# Fitting a helical minibinder to a DUF2267 protein

A patch of aromatic rings and aliphatic side chains, interspersed with charges, poses a chemical problem: a binder must shield the nonpolar surface from water while leaving the charged groups either solvated or suitably paired. Here that patch belongs to a DUF2267 domain-containing protein from Phyllobacteriaceae, and the binder has 68 residues.

Target sequence: MGHISHTSFADFTHAGQQAQQWVKELAKDLCWSEPSACRLLRSVLHTVRDWLSQAEMADLSAQLPVLIRGMYFEGWTPSEPAHERTKRDFVISVRNSFGYDEEIDFDVAINAVFKLLERHISHGEIVQLRNSMKKSLRKLWPVD

Starting binder: MTPLERELADFDKHWSKFRRLASRISREGDTVSGKTLSEMNAELDRKFNDMVEARDRFIAQLKKDAAQ

Predicted starting complex, target first:
Amino acid sequence: MGHISHTSFADFTHAGQQAQQWVKELAKDLCWSEPSACRLLRSVLHTVRDWLSQAEMADLSAQLPVLIRGMYFEGWTPSEPAHERTKRDFVISVRNSFGYDEEIDFDVAINAVFKLLERHISHGEIVQLRNSMKKSLRKLWPVD
Amino acid sequence: MTPLERELADFDKHWSKFRRLASRISREGDTVSGKTLSEMNAELDRKFNDMVEARDRFIAQLKKDAAQ
């Protein structure tokens, strides 16, 4: 992703720069490496995706940069949204997807991803996504 | 196979092909000839466009299913 010939991929270069901006912002916010931040972003987006209805999932995807959107859909299978979607369930799902690391506070990490989304996604979409989640999970996603 | 499952499988295929080539360019781009890199980058453009088209068909099917 970081190497591009001088004369190829004007559109791909732009898509790559957008995705890199999100990853660099997240890495900076967490003081993590960019590869680890990217892996976290993937894990959180997959968990959010899996908790949304098909209509909500499609709506969120429309606000993601092209390469982030591709990553967002990777591995998805049609299924019914989970019935019991507590904050604990969300954190466990993210940790299982990301990989265990006892030094990581996943509550803090997930909050950083939600703040990243808040900076880049329309307020109306954030409100809609937040309303799709259980009350306990909403603490990770500040409206204000 | 439902239409949604068919479009998802097609997107997954094109996404995987695109990612694999992007990863290969990242690993080998500094060691191949300029001509070879140019050919790899042209192929990456094609795979990117194919992936975008497959993604758009998949999203259209998602919205169609959600409206019913």

All structures here are computed, and every outcome comes from scoring a predicted interface, with nothing measured.

The binder presents two helices to the target. From the first, Leu4 and Leu8 lie against the target's Trp76 and Pro78, while Phe11, Trp15 and Phe18 cover its Phe73, Gly70, Met71, Leu67 and Phe12. The second runs from Leu44 and Phe48, at the target's Phe12, to Leu62, Lys63 and Ala66, along the target helix spanning Gln54 to Ala58.

Each candidate makes one replacement in the reference, the best design so far, and is compared with it.

## S26G

Replacing Ser26 in the first helix with glycine gives a candidate that is predicted to bind worse. Neither residue keeps a steady contact with the target, and the binder's Trp15 even gains a hydrogen bond to target Glu74, so the contacts do not explain the loss. Glycine's flexibility may destabilize the helix. Ser26 stays.

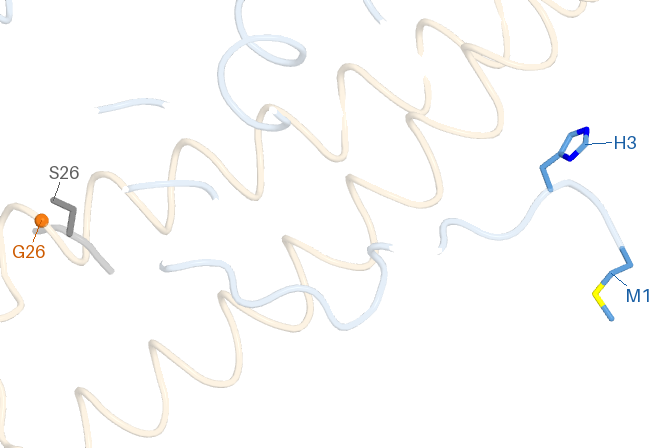
S26G near the target's Met1 and His3, with the old side chain in gray, the new in orange and target residues in blue. Here and below, any dashes link polar atoms that lie close in one sampled model; the discussion ignores those that don't recur across predictions.

## D45Q

With glutamine in place of Asp45, the candidate comes out ahead in the prediction. The aspartate in the second helix only grazes the target's Phe9 and Phe12, whereas glutamine rests against both rings. The binder's Phe48 and Asn49 also pick up target Thr7. A longer, uncharged side chain probably suits these aromatic neighbors better than a short carboxylate, which is costly to strip of water. This candidate becomes the reference.

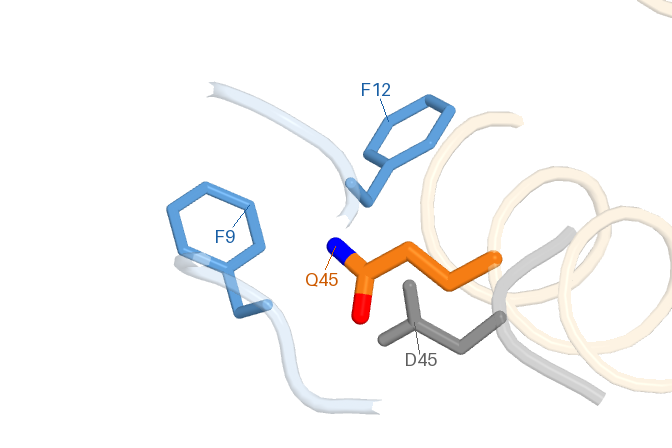
D45Q beside the target's Phe9 and Phe12.

## L62Y

L62Y is far inferior by the score. In the reference, Leu62 of the second helix nestles among the target's Gln54, Met57, Ala58, Phe73 and Trp76. With tyrosine, the prediction cannot place the binder reliably, so there are no new contacts to read. A long, rigid ring is plausibly too much for this hollow, and leucine is retained.

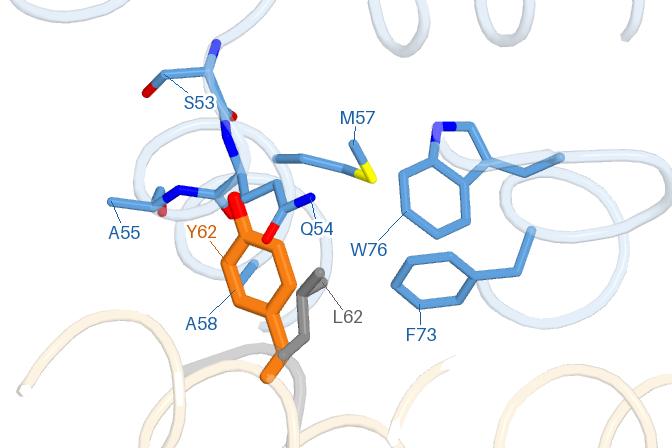
L62Y laid onto the reference pose, among target residues including Gln54, Met57, Ala58, Phe73 and Trp76.

## F58Y

Tyrosine at position 58 is predicted to bind much worse. Phe58, one helical turn from Leu62, sits against the target's Phe73 and Trp76, and the candidate has no dependable binding arrangement. The only chemical addition is a hydroxyl, which may lack either room or a hydrogen-bonding partner among those rings. The reference keeps Phe58.

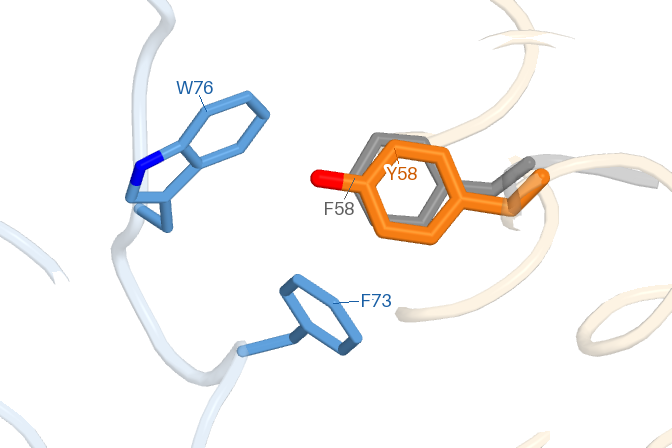
F58Y with the target's Phe73 and Trp76.

## F58E

Glutamate at the same position also comes out far behind in the prediction, again leaving the binder's placement uncertain. It removes the ring that meets target Phe73 and Trp76 and offers them a negative charge. Together, the two replacements suggest that this spot tolerates polar groups poorly, even when an aromatic ring is preserved. Phe58 remains.

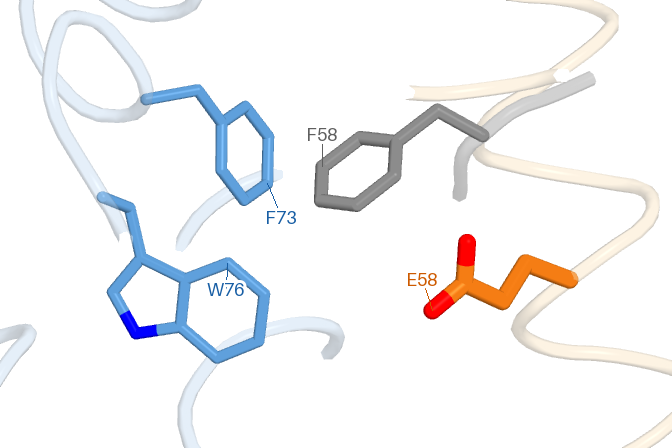
F58E laid onto the reference pose, beside the target's Phe73 and Trp76.

## F48W

Enlarging Phe48 to tryptophan makes the candidate much inferior by the score. This second-helix residue lies against the target's Thr7, Phe12, Ala15, Val66 and Leu67, and tryptophan keeps all but Thr7.

Elsewhere, the binder's Phe11 loses target Gly70, its Asn49 loses Thr7, and its Arg55 shifts from target Arg69 to Val66. Binder Arg19 also comes close to the like charge of target Arg42. The larger ring seems to nudge the whole binder out of position while largely keeping its own neighbors. The replacement is dropped.

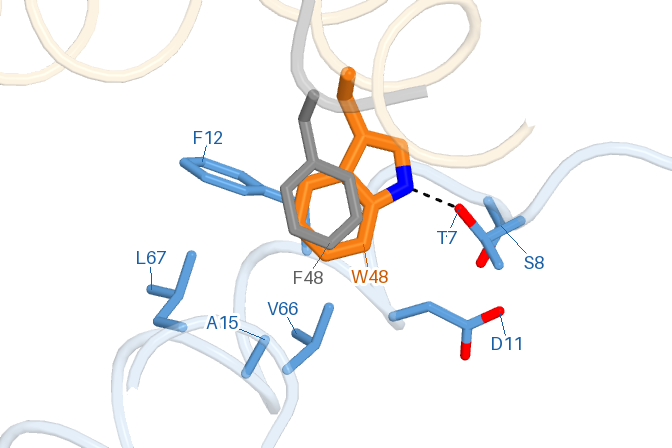
F48W amid target residues including Thr7, Phe12, Ala15, Val66 and Leu67.

## D12W

Predicted binding is far worse when the binder's Asp12 becomes tryptophan. The aspartate, in the first helix, just brushes the target's Phe73 and Gly75, and with tryptophan no convincing complex emerges. A light contact need not mean spare room: the indole may crowd the target loop, although that cannot be confirmed without a reliable structure. Asp12 is kept.

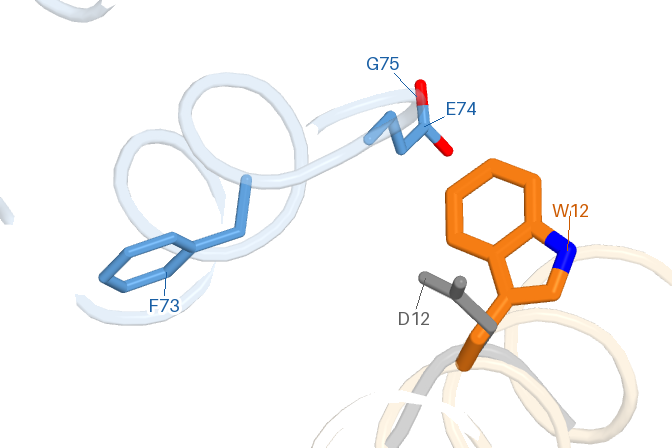
D12W next to the target's Phe73, Glu74 and Gly75.

## L44R

Arginine in place of Leu44 comes out far ahead in the prediction. Both side chains lean on the target's Phe12, so the contact changes lie with their neighbors in the second helix. Gln45 now forms a hydrogen bond to the backbone of target Phe12, and Phe48 reaches target Asp11, while the binder gives up its contacts with Phe9 and Thr7.

Arginine can lay its long chain and flat guanidinium against a ring, and a positive charge may be welcome near Asp11, though no salt bridge appears. The gain may come partly from this end of the binder settling differently. The reference now carries D45Q and L44R.

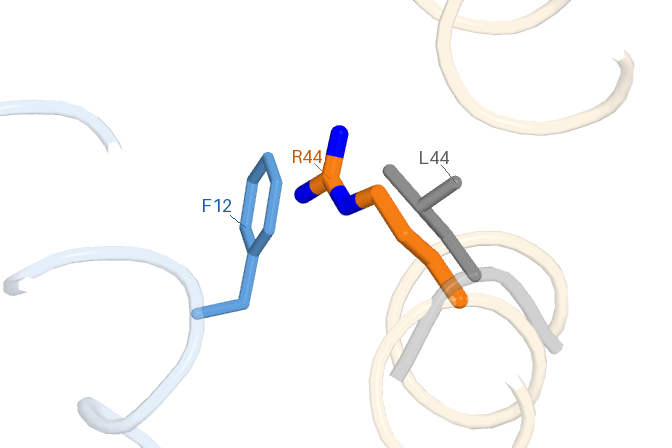
L44R against the target's Phe12.

## D10S

D10S is predicted to bind about as well as the reference. Neither aspartate nor serine at this first-helix position has a lasting contact with the target, which fits the lack of an effect from removing the charge. With nothing gained, Asp10 stays.

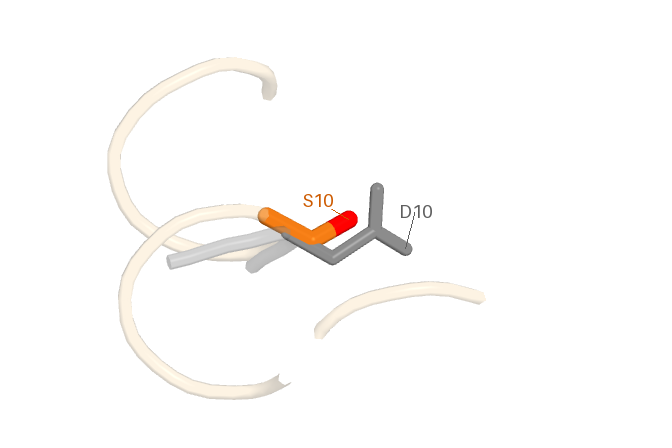
D10S, with no target residue close enough to be drawn.

## I59Q

Changing Ile59 to glutamine is inferior by the score. Isoleucine rests on the target's Phe73, and glutamine trades that contact for hydrogen bonds to target Ser61 and Arg69. The binder's Leu4 and Trp15 gain target Pro78 and Leu67, respectively, but its Phe11 loses Gly70, Trp15 loses Met71 and Lys63 loses Ala58.

New hydrogen bonds often yield little, because the same groups could already bond to water. Here they apparently fail to repay the lost nonpolar contact, and Ile59 is retained.

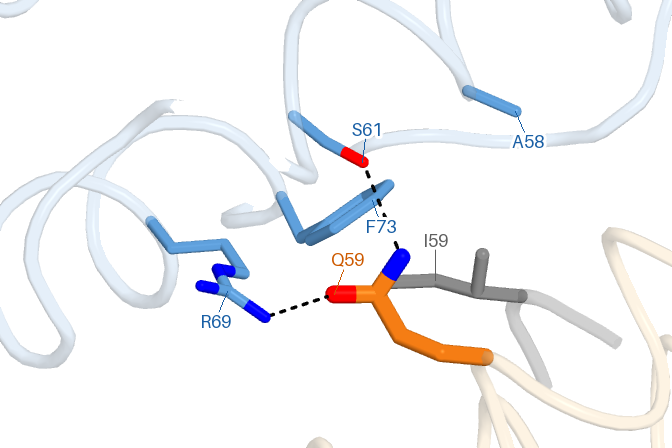
I59Q among the target's Ala58, Ser61, Arg69 and Phe73.

## V52I

The V52I candidate falls behind in the prediction. Valine in the second helix makes only glancing contact with the target's Val66, and isoleucine does no more despite its extra carbon. The contacts offer no explanation for the decline. Val52 stays in the reference.

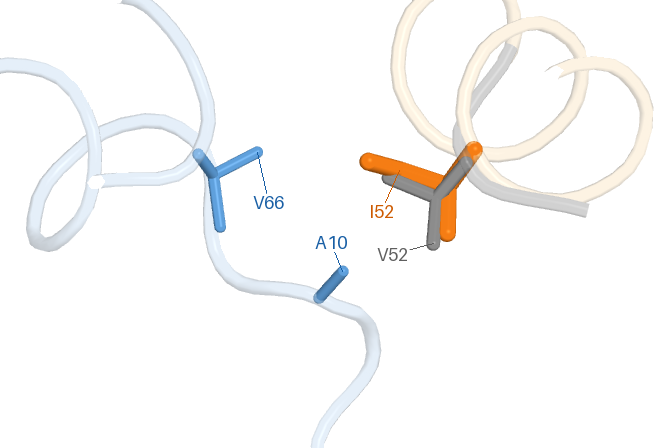
V52I near the target's Ala10 and Val66.

## F18L

Leucine at position 18 is level with the reference by the score. Phe18, in the first helix, touches the target's Phe12 and Leu67. Leucine holds on to Phe12 alone, while the binder's Trp15 takes up contact with Leu67. A smaller hydrophobic residue seems sufficient here, perhaps because its neighbor compensates. The reference is unchanged.

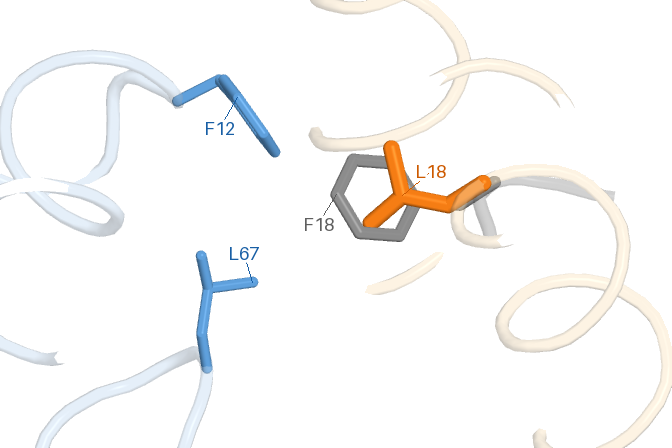
F18L with the target's Phe12 and Leu67.

## F18D

With aspartate at that position, the candidate is predicted to bind worse. Asp18 loses the target's Phe12 and scarcely reaches Leu67. Binder Trp15 again meets Leu67, and Gln45 and Ile59 gain contacts with target Phe12 and Arg69, respectively, but these do not make up the difference. Set beside leucine, this suggests that nonpolar character matters more here than aromaticity. Phe18 is kept.

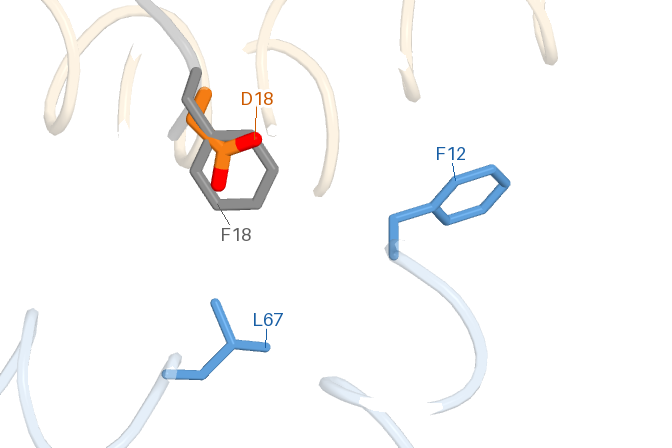
F18D with the target's Phe12 and Leu67.

## L62I

Swapping Leu62 for its isomer isoleucine comes out behind in the prediction. Isoleucine keeps the target's Gln54 and Met57 but lets go of Ala58 and Phe73. The binder's Ala66 also loses Gln54, although its Leu4 gains target Pro78. With size and polarity essentially unchanged, shape is the likely cause: isoleucine branches next to the backbone and may fill the hollow less well. Leu62 remains.

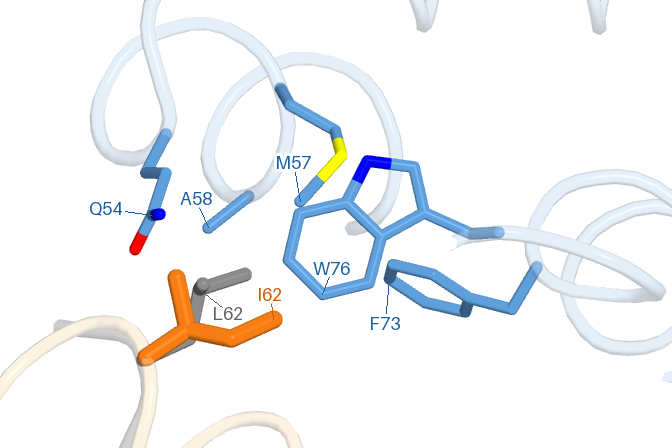
L62I among the target's Gln54, Met57, Ala58, Phe73 and Trp76.

## R55L

Replacing Arg55 with leucine is superior by the score. The arginine in the second helix lies against the target's Arg69, putting positive charges close together. Leucine keeps that contact without the charge and also reaches target Phe73, while the binder's Ile59 gains Arg69. Relief of repulsion and added nonpolar contact probably both contribute. R55L joins D45Q and L44R in the reference.

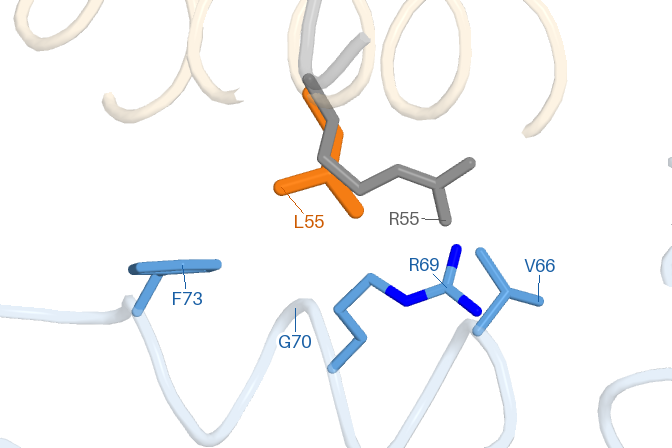
R55L beside the target's Val66, Arg69, Gly70 and Phe73.

## L62M

Methionine at position 62 comes out about even in the prediction. It meets the same target residues as leucine, Gln54, Met57, Ala58, Phe73 and Trp76, though binder Ala66 slips away from Gln54. Its flexible, unbranched chain can presumably adapt to a space that suits tyrosine and isoleucine poorly. The reference keeps leucine.

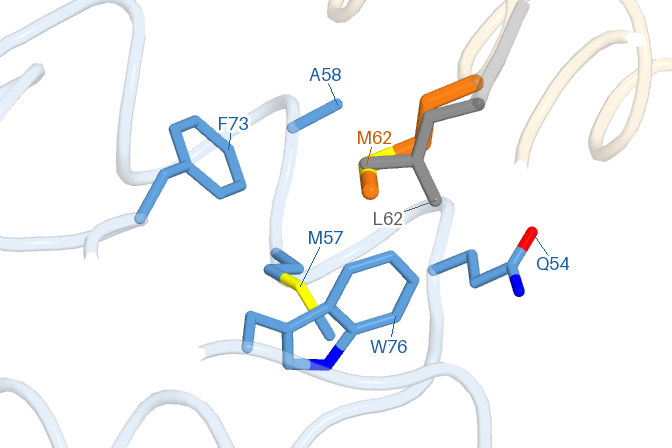
L62M among the target's Gln54, Met57, Ala58, Phe73 and Trp76.

## The resulting design and what the target asks for

The best design combines D45Q, L44R and R55L, all in the second helix. It is predicted to bind far better than the starting binder, and its interface is modelled with confidence.

Final binder: MTPLERELADFDKHWSKFRRLASRISREGDTVSGKTLSEMNAERQRKFNDMVEALDRFIAQLKKDAAQ

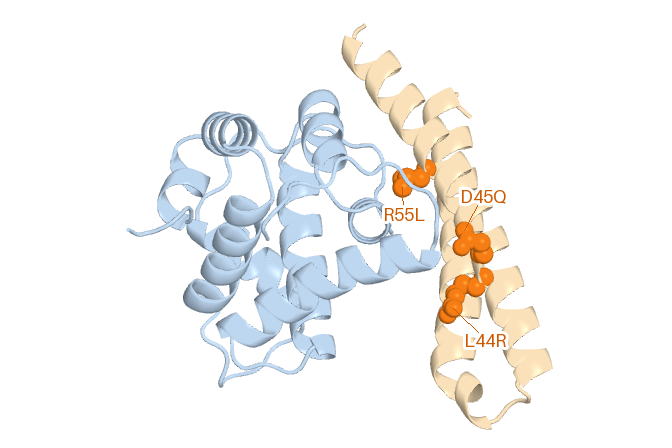
The final complex, with the target in pale blue, the binder in pale orange and the side chains that differ from the start as orange spheres.

The predictions favor closely fitted, nonpolar side chains around the target's Phe73 and Trp76. On the binder, that means phenylalanine at 58, isoleucine at 59, and leucine or methionine at 62, with leucine at 55 covering both Phe73 and the neighboring Arg69. Binder Leu4, Leu8, Phe11 and Trp15 complete this surface, with Trp15 hydrogen-bonding to target Glu74, although none of them is tested by replacement.

Around the target's Phe12 and Leu67, the predictions favor phenylalanine at binder position 48 and phenylalanine or leucine at 18. Long polar side chains suit the edge of this patch, where Arg44 lies on the Phe12 ring and Gln45 bonds to that residue's backbone.

They disfavor larger rings at binder positions 12, 48 and 62, polar groups at 18, 58 and 59, branching next to the backbone at 62, and a positive charge facing the target's Arg69. Glycine at 26 and isoleucine at 52 are also best avoided, though those positions have little or no contact with the target.